# Designing an antibody Fv against a Rhodococcus (2Fe-2S)-binding protein

The target was a (2Fe-2S)-binding protein from Rhodococcus oxybenzonivorans.

Target sequence: MSHVEDGWADALELGELWEGDIIDVELHGEQILLVHHVGGEILAFQGMCPHQEVLLADGNWNDESGVLECPGHHWQFDMRTGNGLNPTGCRLYRFPVRVADEQIQVGIPSDGVRHHNRANDS

Starting heavy (HC) and light (LC) chains, each numbered sequentially: VH: EVQLVQSGAEVKKPGESLKISCKGSGYMFKHSIDGWVRQMPGKGLEWMGIITLGRSRTRYSPSFQGQVTISADKSISTAYLQWSSLKASDTAMYYCARAETYTRSFDFWGQGTLVTVSS VL: DIQMTQSPSSLSASVGDRVTITCRASQSIDEYLNWYQQKPGKAPKLLIYAADKLDSGVPSRFSGSGSGTDFTLTISSLQPEDFATYYCQQYYTPPITFGQGTKVEVK

The predicted pose of the binder on its target:
């Protein structure tokens, strides 16, 4: 369960996402992919592939390279930057993230724009 | 009611292969983590590794990396622990345990599988 | 690896006694600590998660406390069914590690 405080929503406890892991969450209508990189950095990106309506978390994750391959058409993303690698020229939306009191929190935009979905509403 | 049922006890010789199983039933959480725990006779608990059933991502304890294979079949809610060549030192009780993906507080345990490896 | 050290390794107690078991982590694990009970011939059973939270169905005589490196499991009034071996386990970082266990025996 998550709640919002000061524009931040609780996603996971820190111990629930180990270094080298990815996991997806849905927070306040946003599909979000969390990445805990080797080295300790925690980042949050849109959870839907910008090419298709598929979950990026279902893709092929390589924690050594930091590359995530979408399960649909095998688009590849550098998960330290969100940049597309194959093809280039696309970028995953990046959510603000912080750790407070052992809780991973994600900044949820209030601008009314759906940052993680490229497809029309079903 | 959540239940984890492990395959039955095994008596093997050194050099033989073995695959034991852990089948879950009666739960409704979206994702689960299966963990394998070894308990040698008269000894404490040793964590061998984990696998996420939904995405088959594994993480091994360094002591067991390369010594065993953890795998899963999500469609039947079953995890496996496998040896390619058993040693006498593999004689132990093996437990599977499960938790929701976001916790590593294992509140569901199988009954254990006793593996005896002797010449 | 985070080493978990339990004290004592064993103890003798009578029904009704207050029993205290400690667990020390080799580095801070915040609150990411579980306690398990294991009776002979049985699988472990989760008692406490996140250092101080009782699992469902666990009697209230069990309590956990601590954060960081020092943790305590307390049984306020030992019952006959509480004679068992108790393990702490950290999940702050892989690999998951257990304490060596504390056996609680009848006096």
């Amino acid at each position: 369960m998550s709640h919002v405080e000061d524009g931040w929503a609780d996603a996971l406890e820190l111990g629930e996402l180990w270094e080298g892991d990815i996991i997806d969450v849905e927070l306040h209508g946003e599909q979000i992919l969390l990445v805990h990189h080797v080295g300790g950095e925690i980042l949050a990106f849109q959870g839907m592939c910008p090419h298709q309506e598929v979950l990026l978390a279902d893709g092929n994750w390589n924690d050594e390279s930091g590359v995530l391959e979408c399960p649909g058409h095998h688009w590849q993303f550098d998960m330290r930057t969100g940049n597309g690698l194959n093809p280039t020229g696309c970028r995953l939306y990046r959510f603000p993230v912080r750790v407070a009191d052992e809780q991973i929190q994600v900044g949820i935009p209030s601008d009314g724009v759906r940052h993680h979905n490229r497809a029309n509403d079903s | 009611e959540v239940q984890l049922v492990q395959s039955g006890a095994e008596v093997k010789k050194p050099g033989e292969s073995l695959k034991i199983s852990c089948k879950g039933s009666g739960y409704m959480f979206k994702h689960s983590i299966d963990g394998w725990v070894r308990q040698m006779p008269g000894k404490g608990l040793e964590w061998m590794g984990i696998i996420t059933l939904g995405r088959s991502r594994t993480r091994y304890s360094p002591s067991f990396q390369g010594q065993v294979t953890i795998s899963a079949d999500k469609s039947i809610s079953t995890a496996y622990l496998q040896w390619s060549s058993l040693k006498a030192s593999d004689t132990a009780m093996y437990y599977c345990a499960r938790a929701e993906t976001y916790t590593r507080s294992f509140d569901f345990w199988g009954q254990g599988t006793l593996v005896t490896v002797s010449s | 690896d985070i080493q978990m050290t339990q004290s004592p390794s064993s103890l003798s107690a009578s029904v009704g006694d207050r029993v205290t078991i400690t667990c020390r982590a080799s580095q801070s694990i915040d609150e990411y600590l579980n306690w398990y009970q294991q009776k002979p011939g049985k699988a472990p059973k989760l008692l406490i998660y996140a250092a101080d939270k009782l699992d469902s169905g666990v009697p209230s005589r069990f309590s956990g406390s601590g954060s960081g490196t020092d943790f305590t499991l307390t049984i306020s009034s030992l019952q006959p069914e509480d004679f068992a071996t108790y393990y702490c386990q950290q999940y702050y970082t892989p690999p998951i590690t257990f304490g060596q266990g504390t056996k609680v025996e009848v006096k």

Every structure and outcome here was computed by a structure prediction model, and none has been tested at the bench.

## The CDR3 loops

We begin with HC Y102H, in CDR-H3. The tyrosine had no contacts we could trust, since the starting antibody could not be placed reliably on the target. The modelled interface stayed about the same, and the starting design remained the template. With a smaller, more polar ring, the placement was still uncertain.

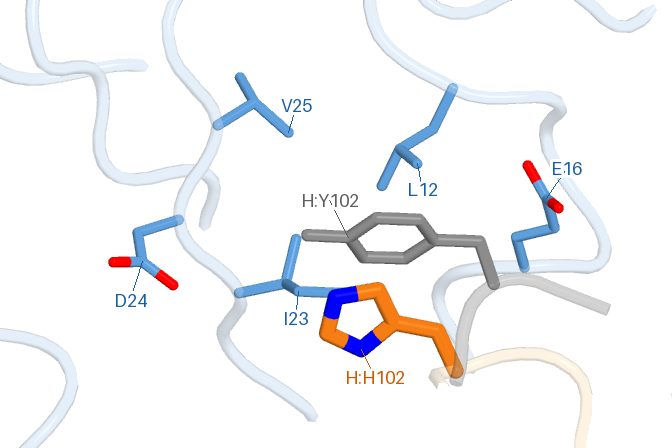
HC Y102H is shown near target L12, E16, I23, D24 and V25, with the old side chain in gray, the new one in orange and target residues in blue. The close-ups each come from a single predicted structure, whose polar contacts are dashed; the text follows the consensus of the predictions, so the two can differ.

The second step was LC Y91L, in CDR-L3, where the tyrosine likewise had no known partner. Here the modelled interface deteriorated. Leucine gave up both the ring and the hydroxyl, but without a dependable pose we cannot say which mattered.

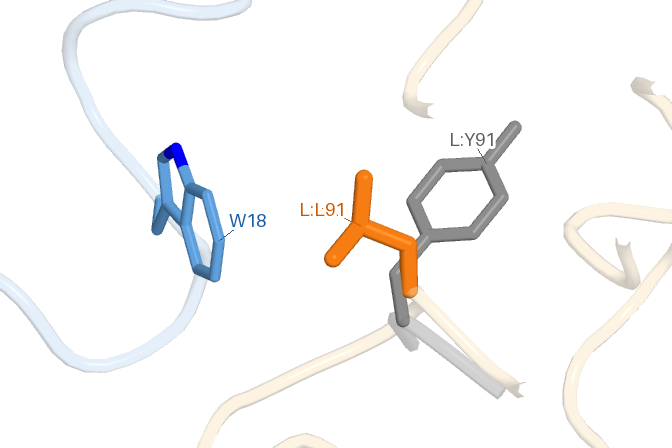
LC Y91L is shown beside target W18, with the old binder laid onto the new pose.

Step three returned to the unplaced CDR-H3 tyrosine with HC Y102F, which removed only its hydroxyl. The result was a poorer modelled interface. The antibody still had no settled position, so contacts offered no explanation.

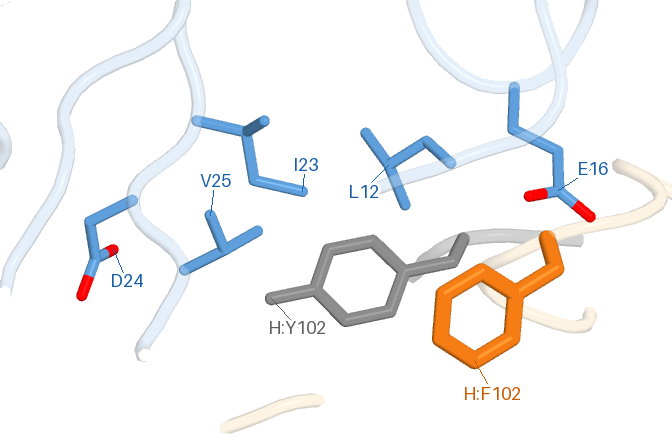
HC Y102F is shown with target L12, E16, I23, D24 and V25.

Two residues along came HC R104L, replacing an arginine whose partners were also unknown. The modelled interface deteriorated, and the pose stayed unresolved. Losing a positive charge may have been costly against an acidic target, though that is only a guess from the chemistry.

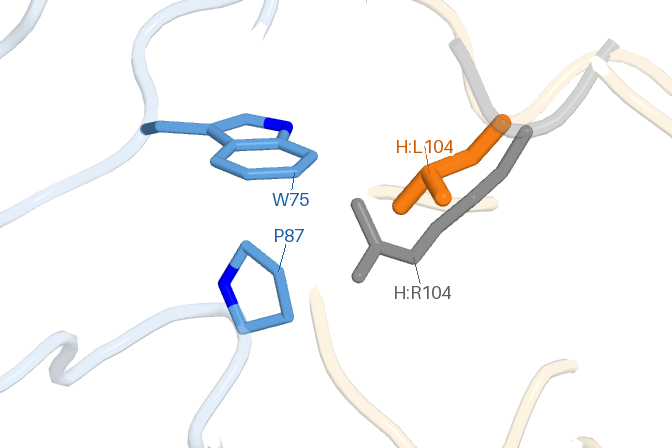
HC R104L is shown with target W75 and P87, with the old binder laid onto the new pose.

## The surface around target D21 and I23

Step five, HC R57N, took us to CDR-H2 and another arginine without a trustworthy contact. The modelled interface improved, and this design became the template. Now there was a pose to read: HC N57 formed a hydrogen bond with target D21 and rested against target W61. A short, neutral amide probably fitted between these strand residues more easily than a long arginine. Notice that an acidic neighbor did not automatically call for a positive charge.

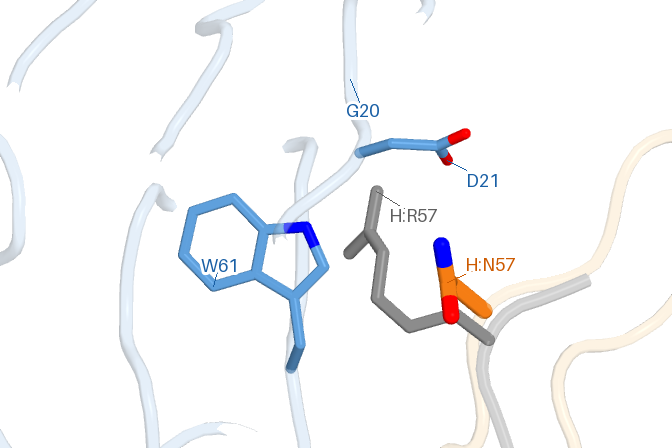
HC R57N is shown with target G20, D21 and W61, with the old binder laid onto the new pose.

Next was HC Y102I. In the new template, this tyrosine lay against target L12, E16 and I23. Again the modelled interface improved, and the replacement was kept. Isoleucine touched the same residues, so the contacts alone did not explain the gain. A compact, branched side chain may have nestled better against the target's leucine and isoleucine than a ring could. That would fit histidine and phenylalanine failing to help, although they were tried on a different template.

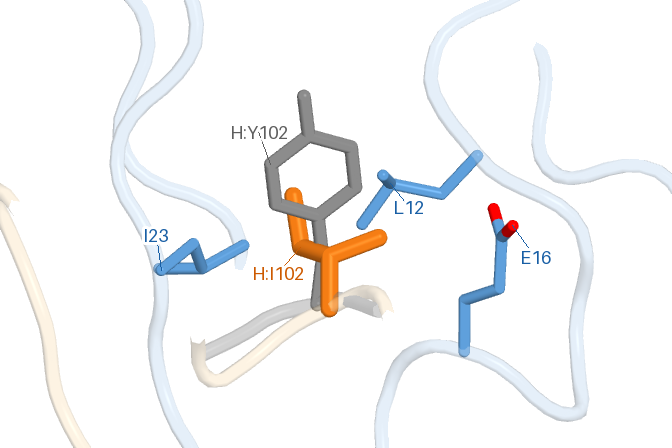
HC Y102I is shown against target L12, E16 and I23.

## The CDR1 loops and their neighbors

Step seven was LC Y32F, in CDR-L1. The tyrosine made a hydrogen bond to target E13 and leaned on target G15. The modelled interface deteriorated sharply, and the replacement was set aside. The antibody could no longer be placed with confidence. Because phenylalanine lacks only the hydroxyl, this particular template seems to have depended on the bond to target E13.

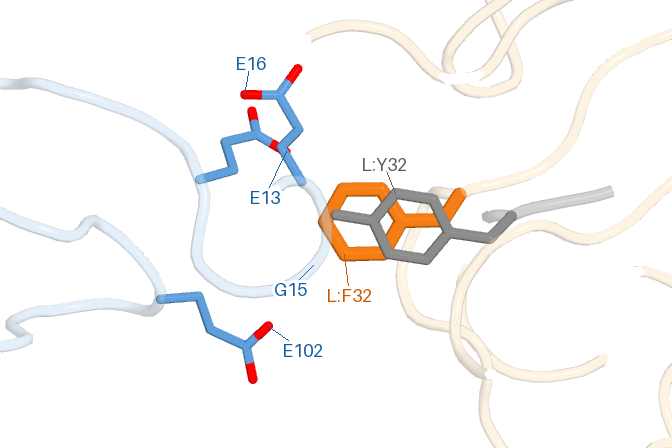
LC Y32F is shown with target E13, G15, E16 and E102.

In CDR-H1, HC K30R replaced a lysine that formed a salt bridge with target D24. This step improved the modelled interface and gave us a new template. Arginine kept that bridge and also paired with target D58. Nearby, HC H31 came to rest on target D58, and HC S56 gained a backbone hydrogen bond with target N60. Both side chains are positive, but arginine's longer reach and broad guanidinium group probably let it span the neighboring carboxylates.

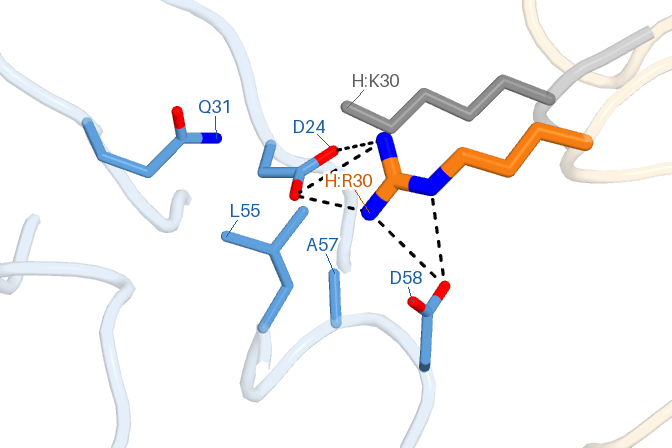
HC K30R is shown with target D24, Q31, L55, A57 and D58.

Step nine combined HC R55Y/T101Y with LC Y32F. Beforehand, HC R55 lay against target I22 and hydrogen-bonded to its backbone, while HC T101 only grazed target I23. LC Y32 still bonded to target E13 and touched target G15. With these changes the modelled interface improved, and all three were carried forward.

HC Y101 now lay against target L17, W18, D21 and I23, making hydrogen bonds to D21 and the W18 backbone. HC Y55 had no lasting target contact, and LC F32 kept only its contact with target G15. Elsewhere, HC I33 met target W18, and HC N57 bonded to the backbone of target G20. The contacts that HC H31 and S56 had just gained disappeared, and HC R59 slipped off target W18.

It is tempting to credit HC Y101, whose ring and hydroxyl suited a site that mixes nonpolar and polar groups. But it was never tried alone, so the gain belongs to the combination. What we can say is that LC Y32F, so damaging by itself, was tolerated here, perhaps because new contacts made the bond to target E13 dispensable.

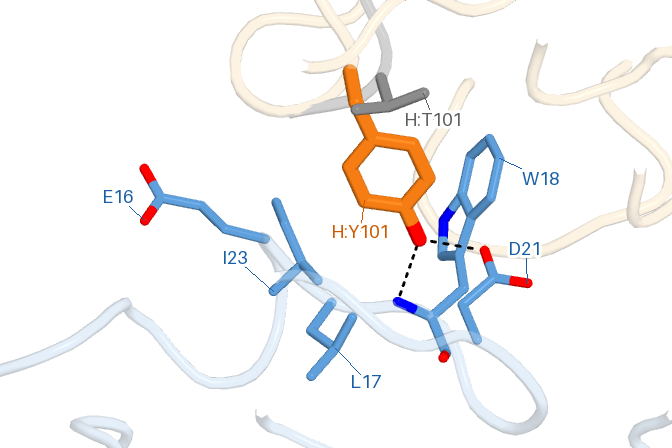
HC T101Y is shown with target E16, L17, W18, D21 and I23.

Back in CDR-H2, HC G54N added a side chain where glycine had just brushed target A57 and G59. The modelled interface was essentially unchanged, so the template stayed as it was. The asparagine made a hydrogen bond to target D58, while HC N57 lost its bond to the backbone of target G20. The gain and the loss may simply have cancelled.

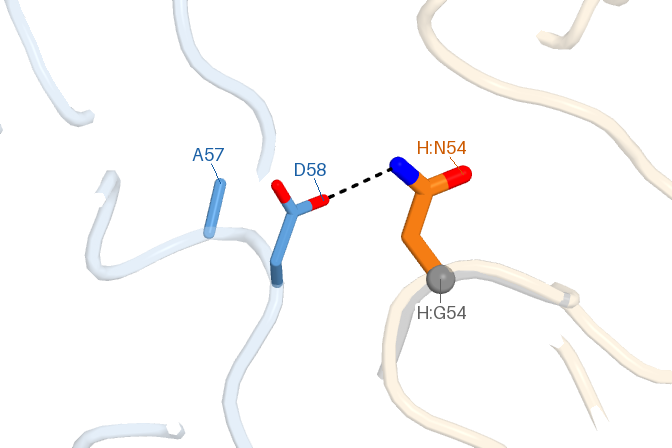
HC G54N is shown beside target A57 and D58.

## Around target W18

Step eleven was HC I33F, at a CDR-H1 isoleucine that sat against target W18. The modelled interface deteriorated badly. Phenylalanine found no stable target contact, HC Y101 lost its packing against the tryptophan, and the bond from HC N57 to target G20 went too. HC R59 moved onto target W18, and LC D30 came close to target E102, a like charge. The ring was probably too bulky for this space and displaced its neighbors.

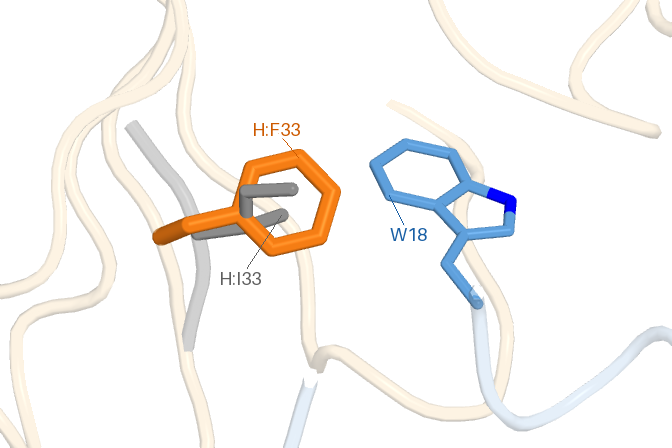
HC I33F is shown with target W18.

In CDR-L3, LC P94L replaced a proline that also touched target W18. This, too, made the modelled interface deteriorate, though less severely. Leucine kept the contact, but LC D30 again approached target E102. Proline restricts the backbone, so it may have held the loop in a useful shape that a merely hydrophobic residue could not maintain.

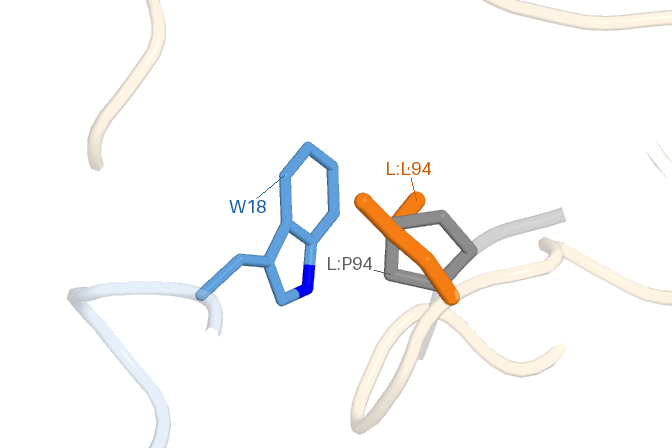
LC P94L is shown beside target W18.

Step thirteen joined HC S56L with LC P94L/I96L. The CDR-H2 serine had no persistent contact, while both CDR-L3 residues lay against target W18. A deterioration of the modelled interface followed, and none of these replacements was kept. Both LC leucines still touched the tryptophan, and HC L56 found no steady partner. HC N57 lost its hydrogen bonds to target G20 and D21, and LC D30 drew near target E102. Since LC P94L was already unfavorable alone, we cannot tell what the other replacements contributed.

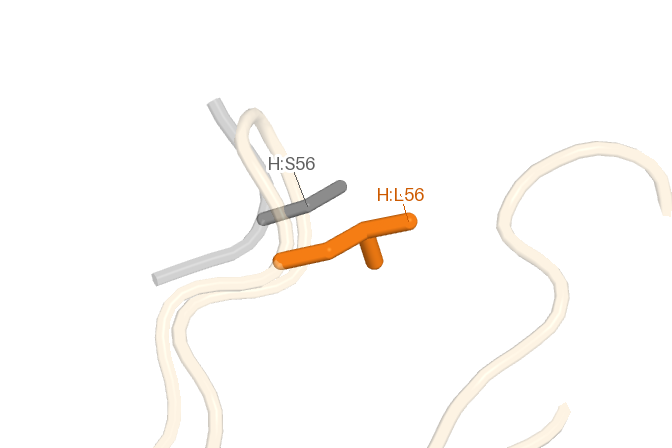
HC S56L is shown with no target residue close enough to be drawn.

Then came HC I50E, in CDR-H2, where another isoleucine pressed against target W18. The modelled interface suffered a large deterioration, and the template was retained. Glutamate hardly reached the tryptophan. HC I33 lost it as well, and HC H31 let go of target I23 and D24. New contacts from HC R59 to target W18 and from HC Y101 to target I22 did not compensate. A carboxylate is costly to bury, and it probably disrupted this nonpolar pocket, especially against an already acidic surface.

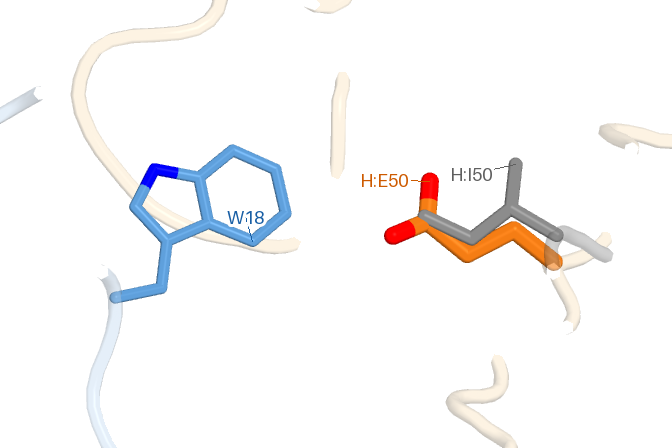
HC I50E is shown with target W18.

## The interface as a whole

The best design was the template from step nine, carrying HC K30R/R55Y/R57N/T101Y/Y102I and LC Y32F. Its modelled interface was far better than at the start, and was predicted with confidence.

Its sequences were: VH: EVQLVQSGAEVKKPGESLKISCKGSGYMFRHSIDGWVRQMPGKGLEWMGIITLGYSNTRYSPSFQGQVTISADKSISTAYLQWSSLKASDTAMYYCARAEYITRSFDFWGQGTLVTVSS VL: DIQMTQSPSSLSASVGDRVTITCRASQSIDEFLNWYQQKPGKAPKLLIYAADKLDSGVPSRFSGSGSGTDFTLTISSLQPEDFATYYCQQYYTPPITFGQGTKVEVK

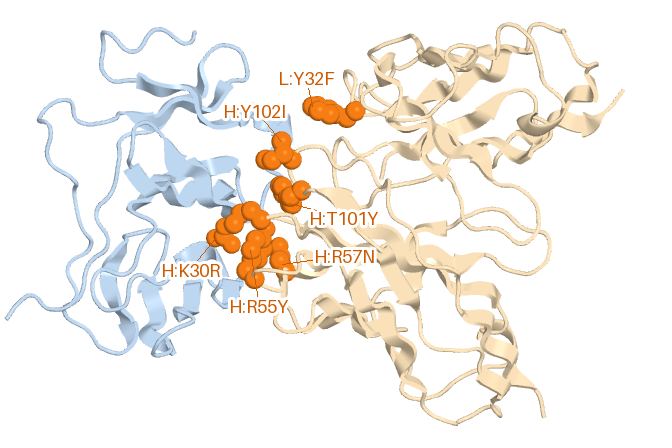
The whole final complex is shown with the target in pale blue, the binder in pale orange and the side chains that differ from the start as orange spheres.

So what did this target want? Above all, the predictions favored a close-fitting, largely nonpolar pocket around target W18. HC I33, I50 and Y101 lined it together with LC P94 and I96, while LC Y91 and Y92 added backbone hydrogen bonds. HC R104 also lay against the tryptophan and bonded to the backbone of target G15 and E16. Beside this pocket, the predictions favored a branched aliphatic residue at HC 102, facing target L12 and I23.

Around that core, they favored matched polar partners: arginine at HC 30 for target D24 and D58, and asparagine at HC 57 for target G20 and D21. HC H31 bonded to target D24, and HC R59 and the framework residue HC K74 formed salt bridges with target D21 and D58, respectively, although none of these binder positions was varied.

The predictions argued against a bulky ring at HC 33, an acid at HC 50 and leucine in place of LC P94. They also cautioned against removing the hydroxyl of LC Y32 without other support, and against shifts that bring acidic groups together. LC E31 remained close to target E13, a possible repulsion that was left untested.